# An antibody Fv against a Spirosoma LytTR-type protein

The target was an HTH LytTR-type domain-containing protein from Spirosoma, possibly just one domain of it: MDQGEGNYSIIYTLDQKYVLKRSLRKVMDDLPNYFIQAQKAYLVNQHHIESIKGSTLEINQQLIPIGRNYRKQLLESIVSIY

The starting antibody Fv, with its heavy and light variable domains, was: VH: QVQLVQSGAEVKKPGSSVKVSCKASGGTIRRLLISWVRQAPGQGLEWMGWILLLVDETNYAQKFQGRVIITADESSNTAYMELNSLKSEDTAVYYCAKNKPVKKPPRGQSGGRAFDIWGQGTMVTVSS VL: DIVLTQTPLSLPVSLGDQASISCRSSQSVVNKNGNNALHWYLQKPGQSPKLLIYKASNRYSGVPDRFSGSGSGTDFTLKISRVEAEDLGVYFCSQSLSLSSITFGAGTKLELK

Co-folded model of the target and the binder:
């Protein structure tokens, strides 16, 4: 079951990718609210997103797919800080 | 500090189009949420729509859907508002404005914010 | 559409008076975080609007402390403790609860008697 219990969470920042053995929910509770979910187990720092085109975001020159169930909320969160 | 400088006044005939520019300085247009707001002479303010290039998104007020096109060009650091099929009631000062940034964004919350920096305005007169 | 009703539409004053302007919304403008998405602008003759108060009660940078905003939900008030000549002009409230629908009040003209 990959509902976040005992699974890994991946965090994308300005220059680092972190892999933590913690549920996404618990990781989100410990991070500032500008870390947003782009996929089931992926968090990105929204201040360092370089672009979003279609279902792909760019951060630190990496292209990260946006899960279709997360796209609307992700865009709303990003727009809310500009 | 961000500044927004708009193109000059225009006189247009009914049925034509107008395209107003809004050049940003002190900030990169890609990361500015730019809104367009108009004001008919002696009247209140009316929001028309916004653009955020960072996420390739635009949003238009229902009243203007189908007549307004808001774009931006990163290479010139300039936003544009084009209004088509002009009528005399479109005579107004057109402003661009940017949103005030949020220090501590709410997770999953969407909501418009105050307009902290405004362009000087562009008078568009539509007359036969 | 959220309608904002300002009262009064014209407010004649003498310099040094206290002024009070009301903005009532047709529905609550409280967002999910409990913040009021209600803002106040001043437009002086021949100028662009300028931000005074954001989120009901927060003074924007450089705005004198004689300006204060209050209220929550549907009823909001802007107060000026001692009107100065530079405060004359038209005051607008605005709501931004949704990014797809931003509306303004009709304005209150603050003018000399």
């Amino acid at each position: 079951m990959d509902q976040g219990e005992g699974n890994y969470s991946i965090i994308y920042t300005l220059d680092q990718k972190y892999v933590l053995k913690r549920s996404l929910r618990k990781v989100m509770d410990d991070l500032p609210n500008y870390f947003i979910q782009a996929q089931k187990a992926y968090l990105v720092n929204q201040h360092h997103i370089e672009s979003i085109k279609g279902s792909t975001l760019e951060i630190n020159q990496q292209l990260i797919p946006i899960g279709r169930n997360y796209r609307k909320q992700l865009l709303e969160s990003i727009v809310s800080i500009y | 500090q961000v500044q927004l400088v708009q193109s000059g006044a225009e006189v247009k005939k009914p049925g034509s189009s107008v395209k107003v520019s809004c050049k940003a300085s002190g900030g990169t247009i890609r990361r500015l949420l730019i809104s367009w707001v108009r004001q008919a002479p002696g009247q209140g303010l009316e929001w028309m729509g916004w653009i955020l290039l960072l996420v390739d998104e635009t949003n238009y007020a229902q009243k203007f859907q189908g007549r307004v096109i808001i774009t931006a060009d990163e290479s010139s650091n300039t936003a544009y508002m084009e209004l088509n099929s002009l009528k005399s009631e479109d005579t107004a000062v057109y402003y661009c404005a940017k949103n005030k940034p949020v220090k501590k964004p709410p997770r999953g919350q969407s909501g418009g914010r105050a307009f902290d920096i405004w362009g000087q305005g562009t008078m568009v007169t539509v007359s036969s | 559409d959220i309608v904002l009703t300002q009262t009064p539409l014209s407010l004649p004053v003498s310099l040094g008076d206290q002024a009070s302007i009301s903005c009532r919304s047709s529905q609550s403008v409280v967002n999910k975080n409990g913040n009021n998405a209600l803002h106040w602008y001043l437009q002086k003759p021949g100028q662009s609007p300028k931000l005074l108060i954001y989120k009901a009660s927060n003074r924007y940078s450089g705005v004198p402390d004689r300006f204060s905003g209050s209220g929550s939900g549907t009823d909001f008030t802007l107060k000026i403790s001692r009107v100065e000549a530079e405060d004359l002009g038209v005051y607008f409230c605005s709501q931004s609860l949704s990014l797809s629908s931003i509306t303004f009040g009709a304005g209150t003209k603050l003018e000399l008697k």

The site lay on the target's C-terminal helical stretch, from Arg71 to Ile81, and the terminal Tyr82. Beside these were a short strand, Glu50 to Ile52, and loops carrying Asn33, Tyr34 and His47 to Ile49.

Every structure here was predicted, and every binding outcome was computed from those structures rather than measured. Numbering runs sequentially along each chain and follows no antibody scheme. The starting design, which served as the first lead, could not be placed on the target with confidence.

## The heavy-chain loops

The first variant combined heavy L52Q in CDR-H2 with heavy R107E and S110Y in CDR-H3, none of which had known contacts to lose. Its predicted affinity was lower than the starting design's. Its placement was also uncertain, so no contact could explain the drop.

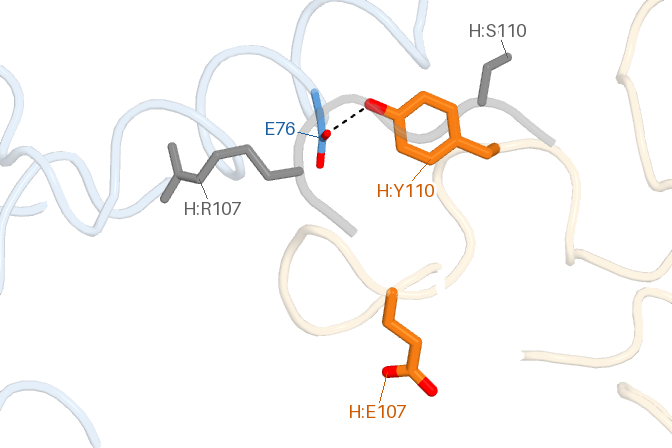
Heavy R107E and S110Y are shown with target Glu76, the old binder laid onto the new pose, with old side chains gray, new ones orange and target residues blue. Only one of the repeated predictions is pictured each time, with dashes for its possible hydrogen bonds; a bond that most other predictions lack is treated as absent in the text.

Heavy V102R put a long, charged side chain in place of a CDR-H3 valine with no established partner. The change was predicted to leave binding about as it was, and the binding mode remained unresolved.

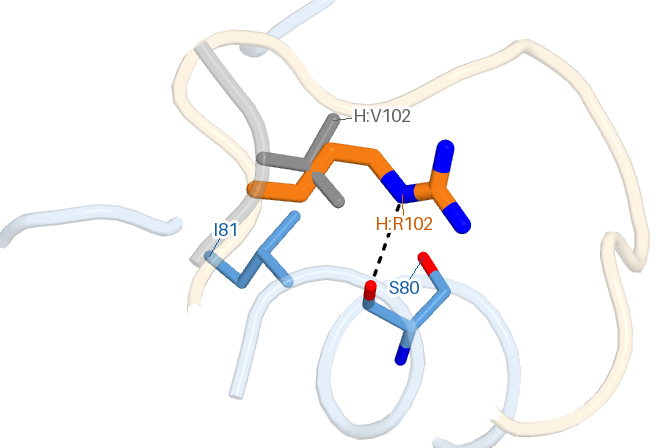
Heavy V102R is shown with target Ser80 and Ile81.

Heavy R31I and L33I in CDR-H1 came with heavy P101L in CDR-H3, again at positions without reliable contacts. Against the target, this form was predicted to perform worse than the current lead. It removed a charge and added hydrophobic surface, but without a dependable pose the cause stayed unknown.

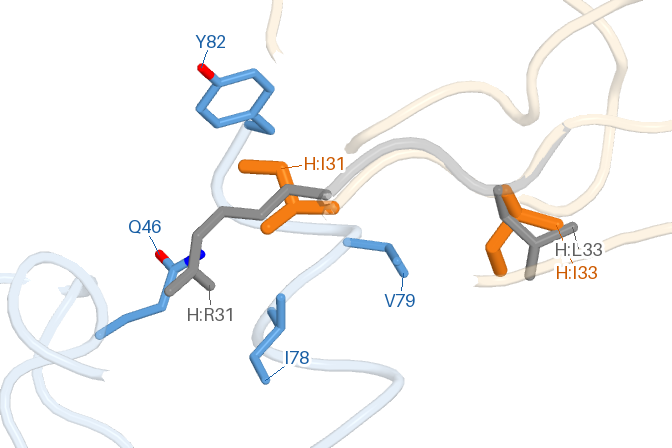
Heavy R31I and L33I are shown with target Gln46, Ile78, Val79 and Tyr82, the old binder laid onto the new pose.

Heavy V102A shortened the same unplaced valine. Computed affinity was similar to the lead's, and the pose was still uncertain. Neither a larger nor a smaller residue here had given the antibody a foothold.

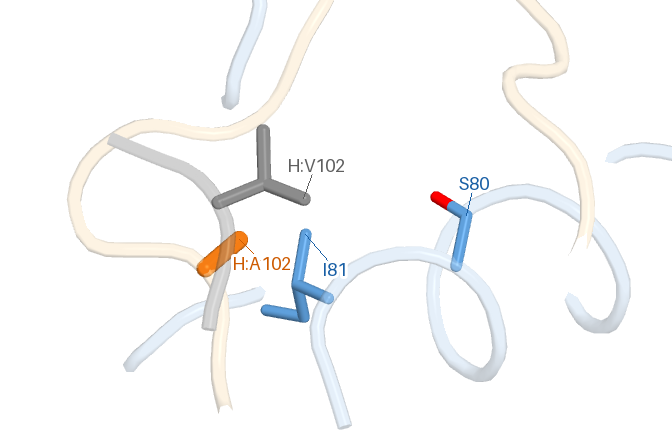
Heavy V102A is shown with target Ser80 and Ile81.

Heavy V55I in CDR-H2 was paired with heavy R113N in CDR-H3, where neither old residue had a known partner. The pair was predicted to strengthen binding and became the current lead. A credible pose now appeared, with heavy Ile55 against target Ile52, Leu75 and Ile78, a hydrophobic patch between strand and helix that plausibly suited an aliphatic side chain. Heavy Asn113 made no consistent contact, though it could have acted through the loop's shape or charge.

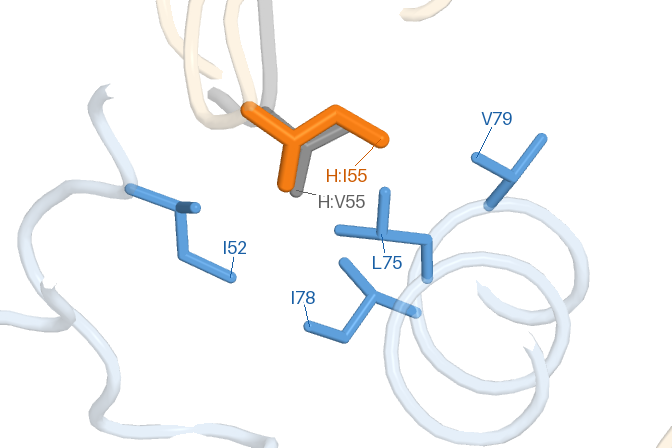
Heavy V55I is shown with target Ile52, Leu75, Ile78 and Val79.

Heavy I55V reversed the change on that patch, alongside heavy A114G at a residue with no lasting target contact. This form was predicted to perform on a par with the lead, which was retained. Heavy Val55 reached the same target residues, while heavy Gln109 lost its backbone hydrogen bond to target Ser80. Isoleucine thus seemed dispensable for the pose, hinting that R113N had mattered, although A114G clouded the comparison.

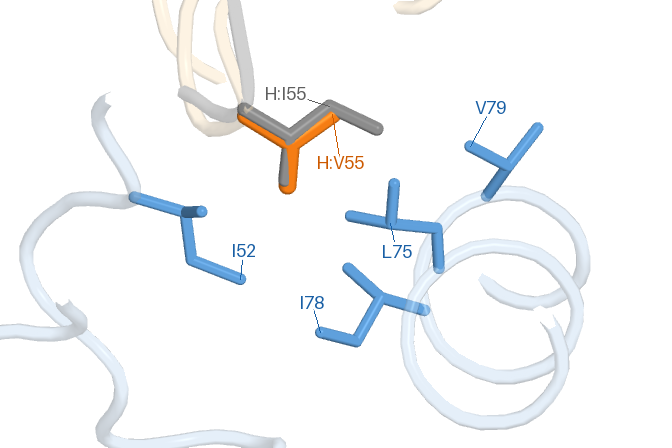
Heavy I55V is shown with target Ile52, Leu75, Ile78 and Val79.

## CDR-H3 and CDR-L3

The next variant carried heavy P101R, Q109S and G112T. Heavy Pro101 had only grazed target Ile81 and Tyr82, Gln109 had rested on target Ser80 and bonded to it through its backbone, and Gly112 had no regular partner. Predicted affinity was higher, making this the current lead.

Heavy Arg101 hydrogen-bonded to target His47 and Tyr82 and lay against the tyrosine. Heavy Ser109 and Thr112 merely brushed the helix, and light Leu99 settled against target Glu76. Arginine's long reach and hydrogen-bond donors offered the likeliest explanation, but its contribution was not isolated.

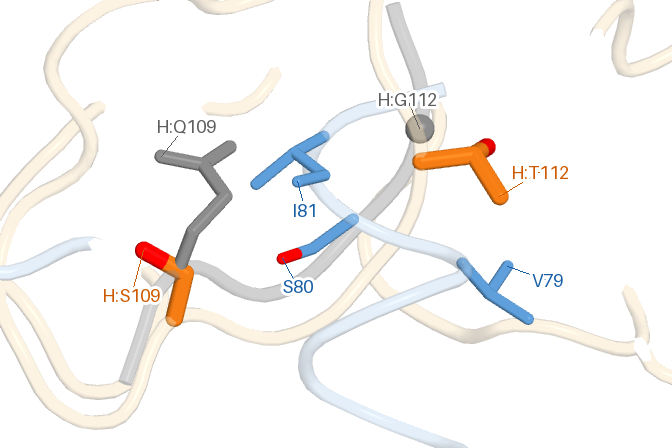
Heavy Q109S and G112T are shown with target Val79, Ser80 and Ile81.

Heavy A114P, at a position without stable target contacts, came with light L99H in CDR-L3, where the leucine had rested on target Glu76 and Val79. These changes were predicted to strengthen binding, and both were carried forward. Light His99 kept only the Glu76 contact, and heavy Asn113 gained a hydrogen bond to the backbone of target Ser80. Heavy Leu52 and Val102 lost their packing on target Val79 and Ile81, respectively. Proline may have stiffened CDR-H3, or histidine may have been a better neighbor for the acidic glutamate.

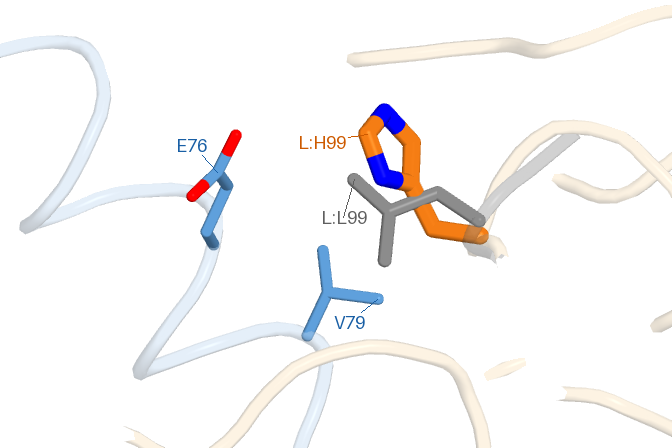
Light L99H is shown with target Glu76 and Val79.

Heavy V102F and P106L followed. Heavy Val102 had shared a backbone hydrogen bond with target Ile81, and heavy Pro106 had skimmed target Asn33. Against the target, this form was predicted to do worse than the lead.

Both new residues kept those contacts without adding any. Heavy Asn99 gained a bond to the backbone of target Tyr82, and heavy Pro105 met target His47, but heavy Arg31 and Arg101 lost their bonds to that histidine. The added bulk or the missing proline may have shifted the loop.

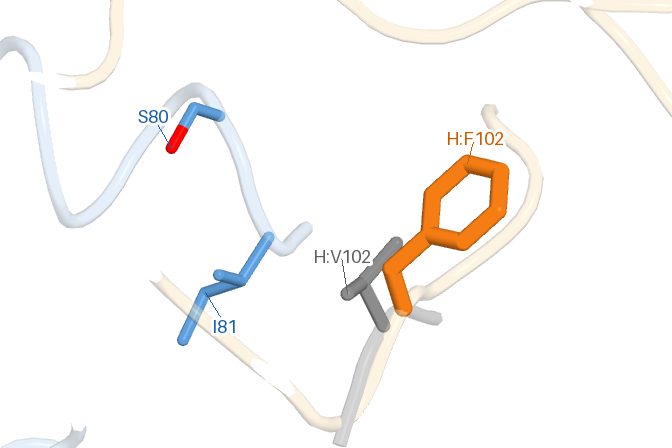
Heavy V102F is shown with target Ser80 and Ile81.

Heavy R101F, T112F and N113W brought aromatic rings into CDR-H3. Heavy Arg101 had bridged target His47 and Tyr82, Thr112 had brushed target Val79, and Asn113 had bonded to the backbone of target Ser80. Predicted affinity was far lower than the lead's, and the model no longer placed the antibody reliably. Lost polar anchors and crowding were both plausible causes, with no single change identifiable as responsible.

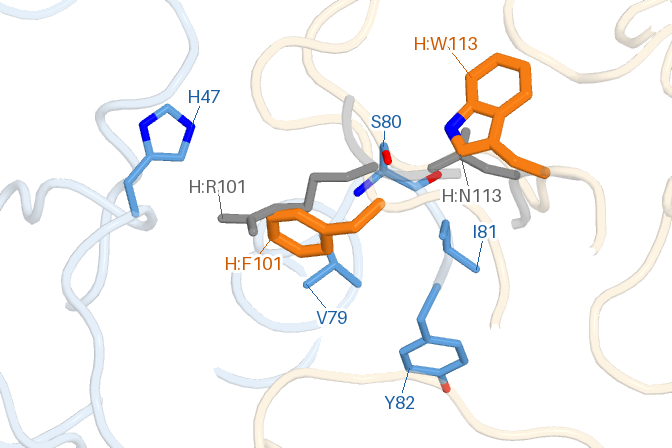
Heavy R101F and N113W are shown with target His47, Val79, Ser80, Ile81 and Tyr82.

## Around target His47 and Tyr82

Heavy R31S was combined with heavy L54F. Heavy Arg31 had hydrogen-bonded to the backbone of target His47 and Ile49, and had both bonded to and lain against Tyr82. Heavy Leu54 had contacted target Glu50 and Tyr82 while pairing its backbone with that of Ile52. The changes were predicted to weaken binding.

Heavy Ser31 scarcely reached target Tyr82. Heavy Phe54 kept the backbone pairing and sat against target Ile49, Ile78 and Tyr82, and heavy Arg30 gained a bond to the backbone of target Glu50. However, heavy Arg101 and Lys103 lost their bonds to target His47, as did heavy Arg107 to target Asn33. The new contacts apparently could not make up for the polar network.

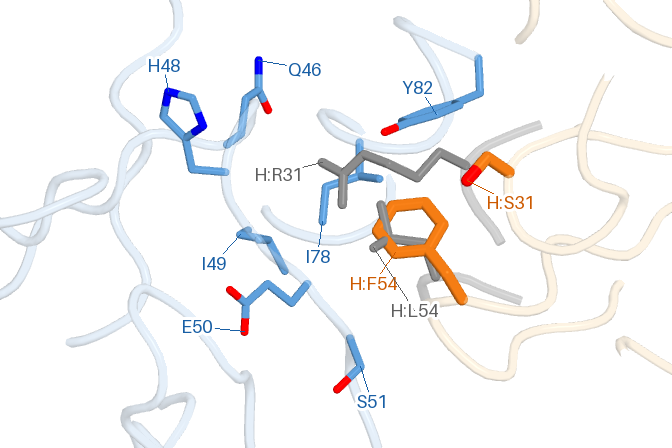
Heavy L54F and R31S are shown with target His48, Ile49, Glu50, Ile78 and Tyr82.

Heavy R31Y replaced the same well-connected arginine, together with heavy S110T at a serine that had grazed target Ser80. This form was predicted to perform worse than the lead. Heavy Tyr31 lay against target Tyr82 but made none of the arginine's hydrogen bonds, and heavy Arg101 and Lys103 again lost their bonds to target His47. Heavy Thr110 and Gly111 gained backbone bonds to target Ser80, and some packing was added nearby, seemingly too little to compensate.

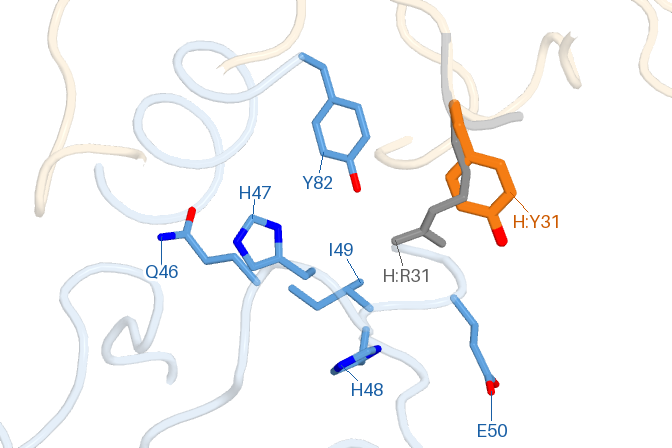
Heavy R31Y is shown with target His47, His48, Ile49 and Tyr82.

Heavy N99I changed a CDR-H3 asparagine that had made only glancing contact with target Tyr82. Computed affinity was far lower than the lead's. Heavy Ile99 actually packed against the tyrosine, while heavy Glu57 came away from target Leu75. These contacts did not account for so large a drop. Perhaps the small polar residue had supported the loop's base, or had suited the target's nearby chain end.

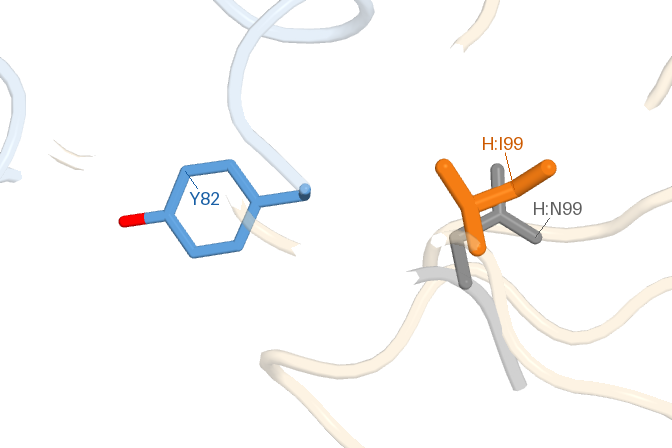
Heavy N99I is shown with target Tyr82.

Heavy R30N came with heavy I55L. Heavy Arg30 had lightly touched target Glu50 and Ser51, and heavy Ile55 had occupied the hydrophobic patch. The pair was predicted to weaken binding. Heavy Leu55 covered the same patch and Asn30 still brushed target Glu50, but heavy Arg31 and Arg101 lost their bonds to target His47. Removing a positive charge near the glutamate, or altering the branching at position 55, could have nudged the pose.

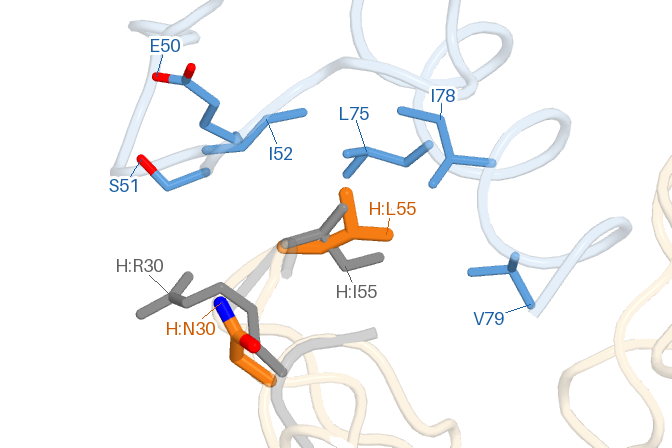
Heavy I55L and R30N are shown with target Glu50, Ser51, Ile52, Leu75 and Ile78.

Heavy L33I and P105Y changed a leucine that had rested on target Val79 and Tyr82 and a proline that had rested on target Tyr34 and Ile81. Against the target, this form was predicted to fare worse than the lead.

Heavy Ile33 kept the leucine's partners, and heavy Tyr105 kept the proline's while adding hydrogen bonds to target Asn33, Gln46 and Ser77. Light Lys32 even formed a salt bridge with target Glu76. Yet heavy Leu52 left target Tyr82, and heavy Arg101 and Lys103 lost their bonds to target His47. Gains at the rim seemed to have come at the center's expense.

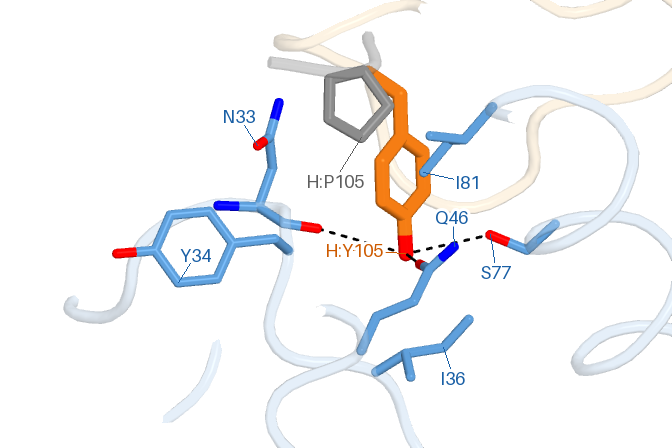
Heavy P105Y is shown with target Asn33, Tyr34, Gln46, Ser77 and Ile81.

Heavy R31Y was then made alone, removing the arginine that had linked target His47, Ile49 and Tyr82. Predicted affinity was lower than the lead's. The tyrosine retained only the packing on target Tyr82, while heavy Arg101 lost its bond to target His47 and heavy Arg107 its bond to target Asn33. This isolated the cost at position 31 and suggested that a ring could not replace arginine's hydrogen bonds to the target backbone.

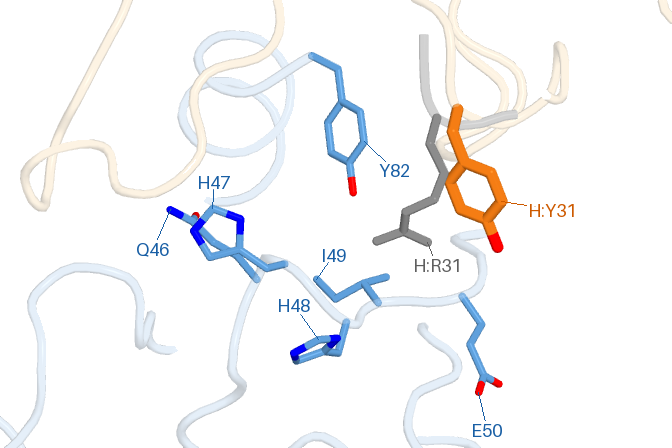
Heavy R31Y is shown with target His47, His48, Ile49 and Tyr82.

Heavy K103Y replaced a lysine whose hydrogen bond to target His47 had come from its backbone. The change was predicted to strengthen binding and was kept. Heavy Tyr103 preserved that bond and also packed against the histidine. The ring probably helped by adding contact where the lysine side chain had offered little.

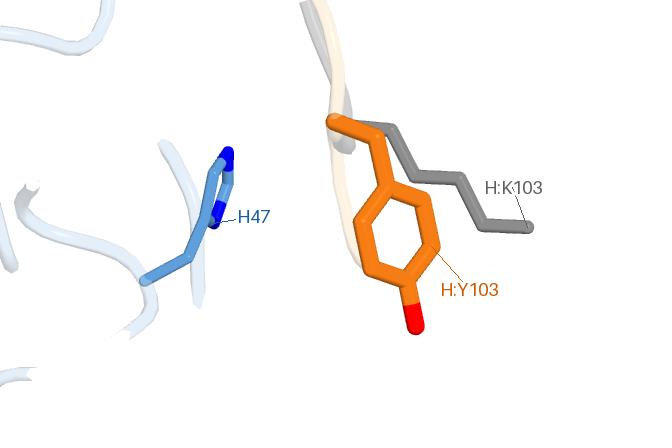
Heavy K103Y is shown with target His47.

## The whole interface

That variant was the best overall, carrying heavy V55I, P101R, K103Y, Q109S, G112T, R113N and A114P with light L99H. It was predicted to bind far better than the starting design, although confidence in its interface was only moderate.

Its sequence was: VH: QVQLVQSGAEVKKPGSSVKVSCKASGGTIRRLLISWVRQAPGQGLEWMGWILLLIDETNYAQKFQGRVIITADESSNTAYMELNSLKSEDTAVYYCAKNKRVYKPPRGSSGTNPFDIWGQGTMVTVSS VL: DIVLTQTPLSLPVSLGDQASISCRSSQSVVNKNGNNALHWYLQKPGQSPKLLIYKASNRYSGVPDRFSGSGSGTDFTLKISRVEAEDLGVYFCSQSLSHSSITFGAGTKLELK

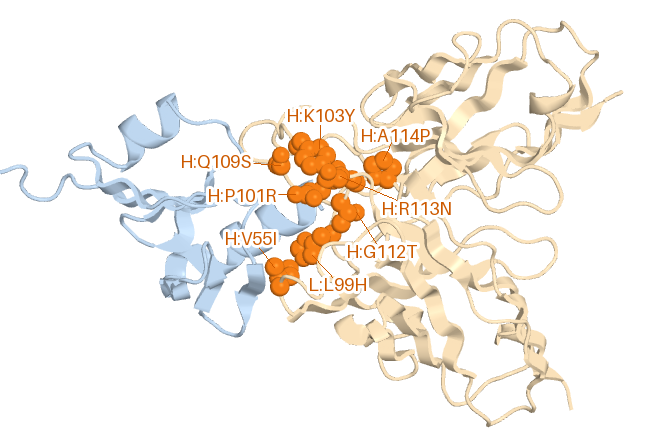
The final complex is shown with the target pale blue, the binder pale orange and side chains that differ from the start as orange spheres.

The predictions favored a polar network around target His47 and Tyr82, built from arginines at heavy 31 and 101, with tyrosine at heavy 103 against the histidine. Hydrophobic residues flanked it: heavy Leu33, Leu52 and Leu54 on target Tyr82, heavy Trp50 on target Val79, and isoleucine or valine at heavy 55 on target Ile52, Leu75 and Ile78.

Backbone pairing tied heavy Leu54 to target Ile52 and heavy Val102 to target Ile81. At the edges, the best model had heavy Glu57 in a salt bridge with target Arg71, heavy Pro105 and Arg107 at the target's Asn33 loop, heavy Asn113 at target Ser80, and light His99 on target Glu76. Few of these were tested singly.

The predictions argued against replacing heavy Arg31, putting isoleucine in place of the small polar heavy Asn99, or loading heavy 101, 112 and 113 with aromatics together. They also disfavored extra contacts that came with lost hydrogen bonds to target His47. The one added ring that was kept, heavy Tyr103, supplied packing while leaving its backbone bond intact.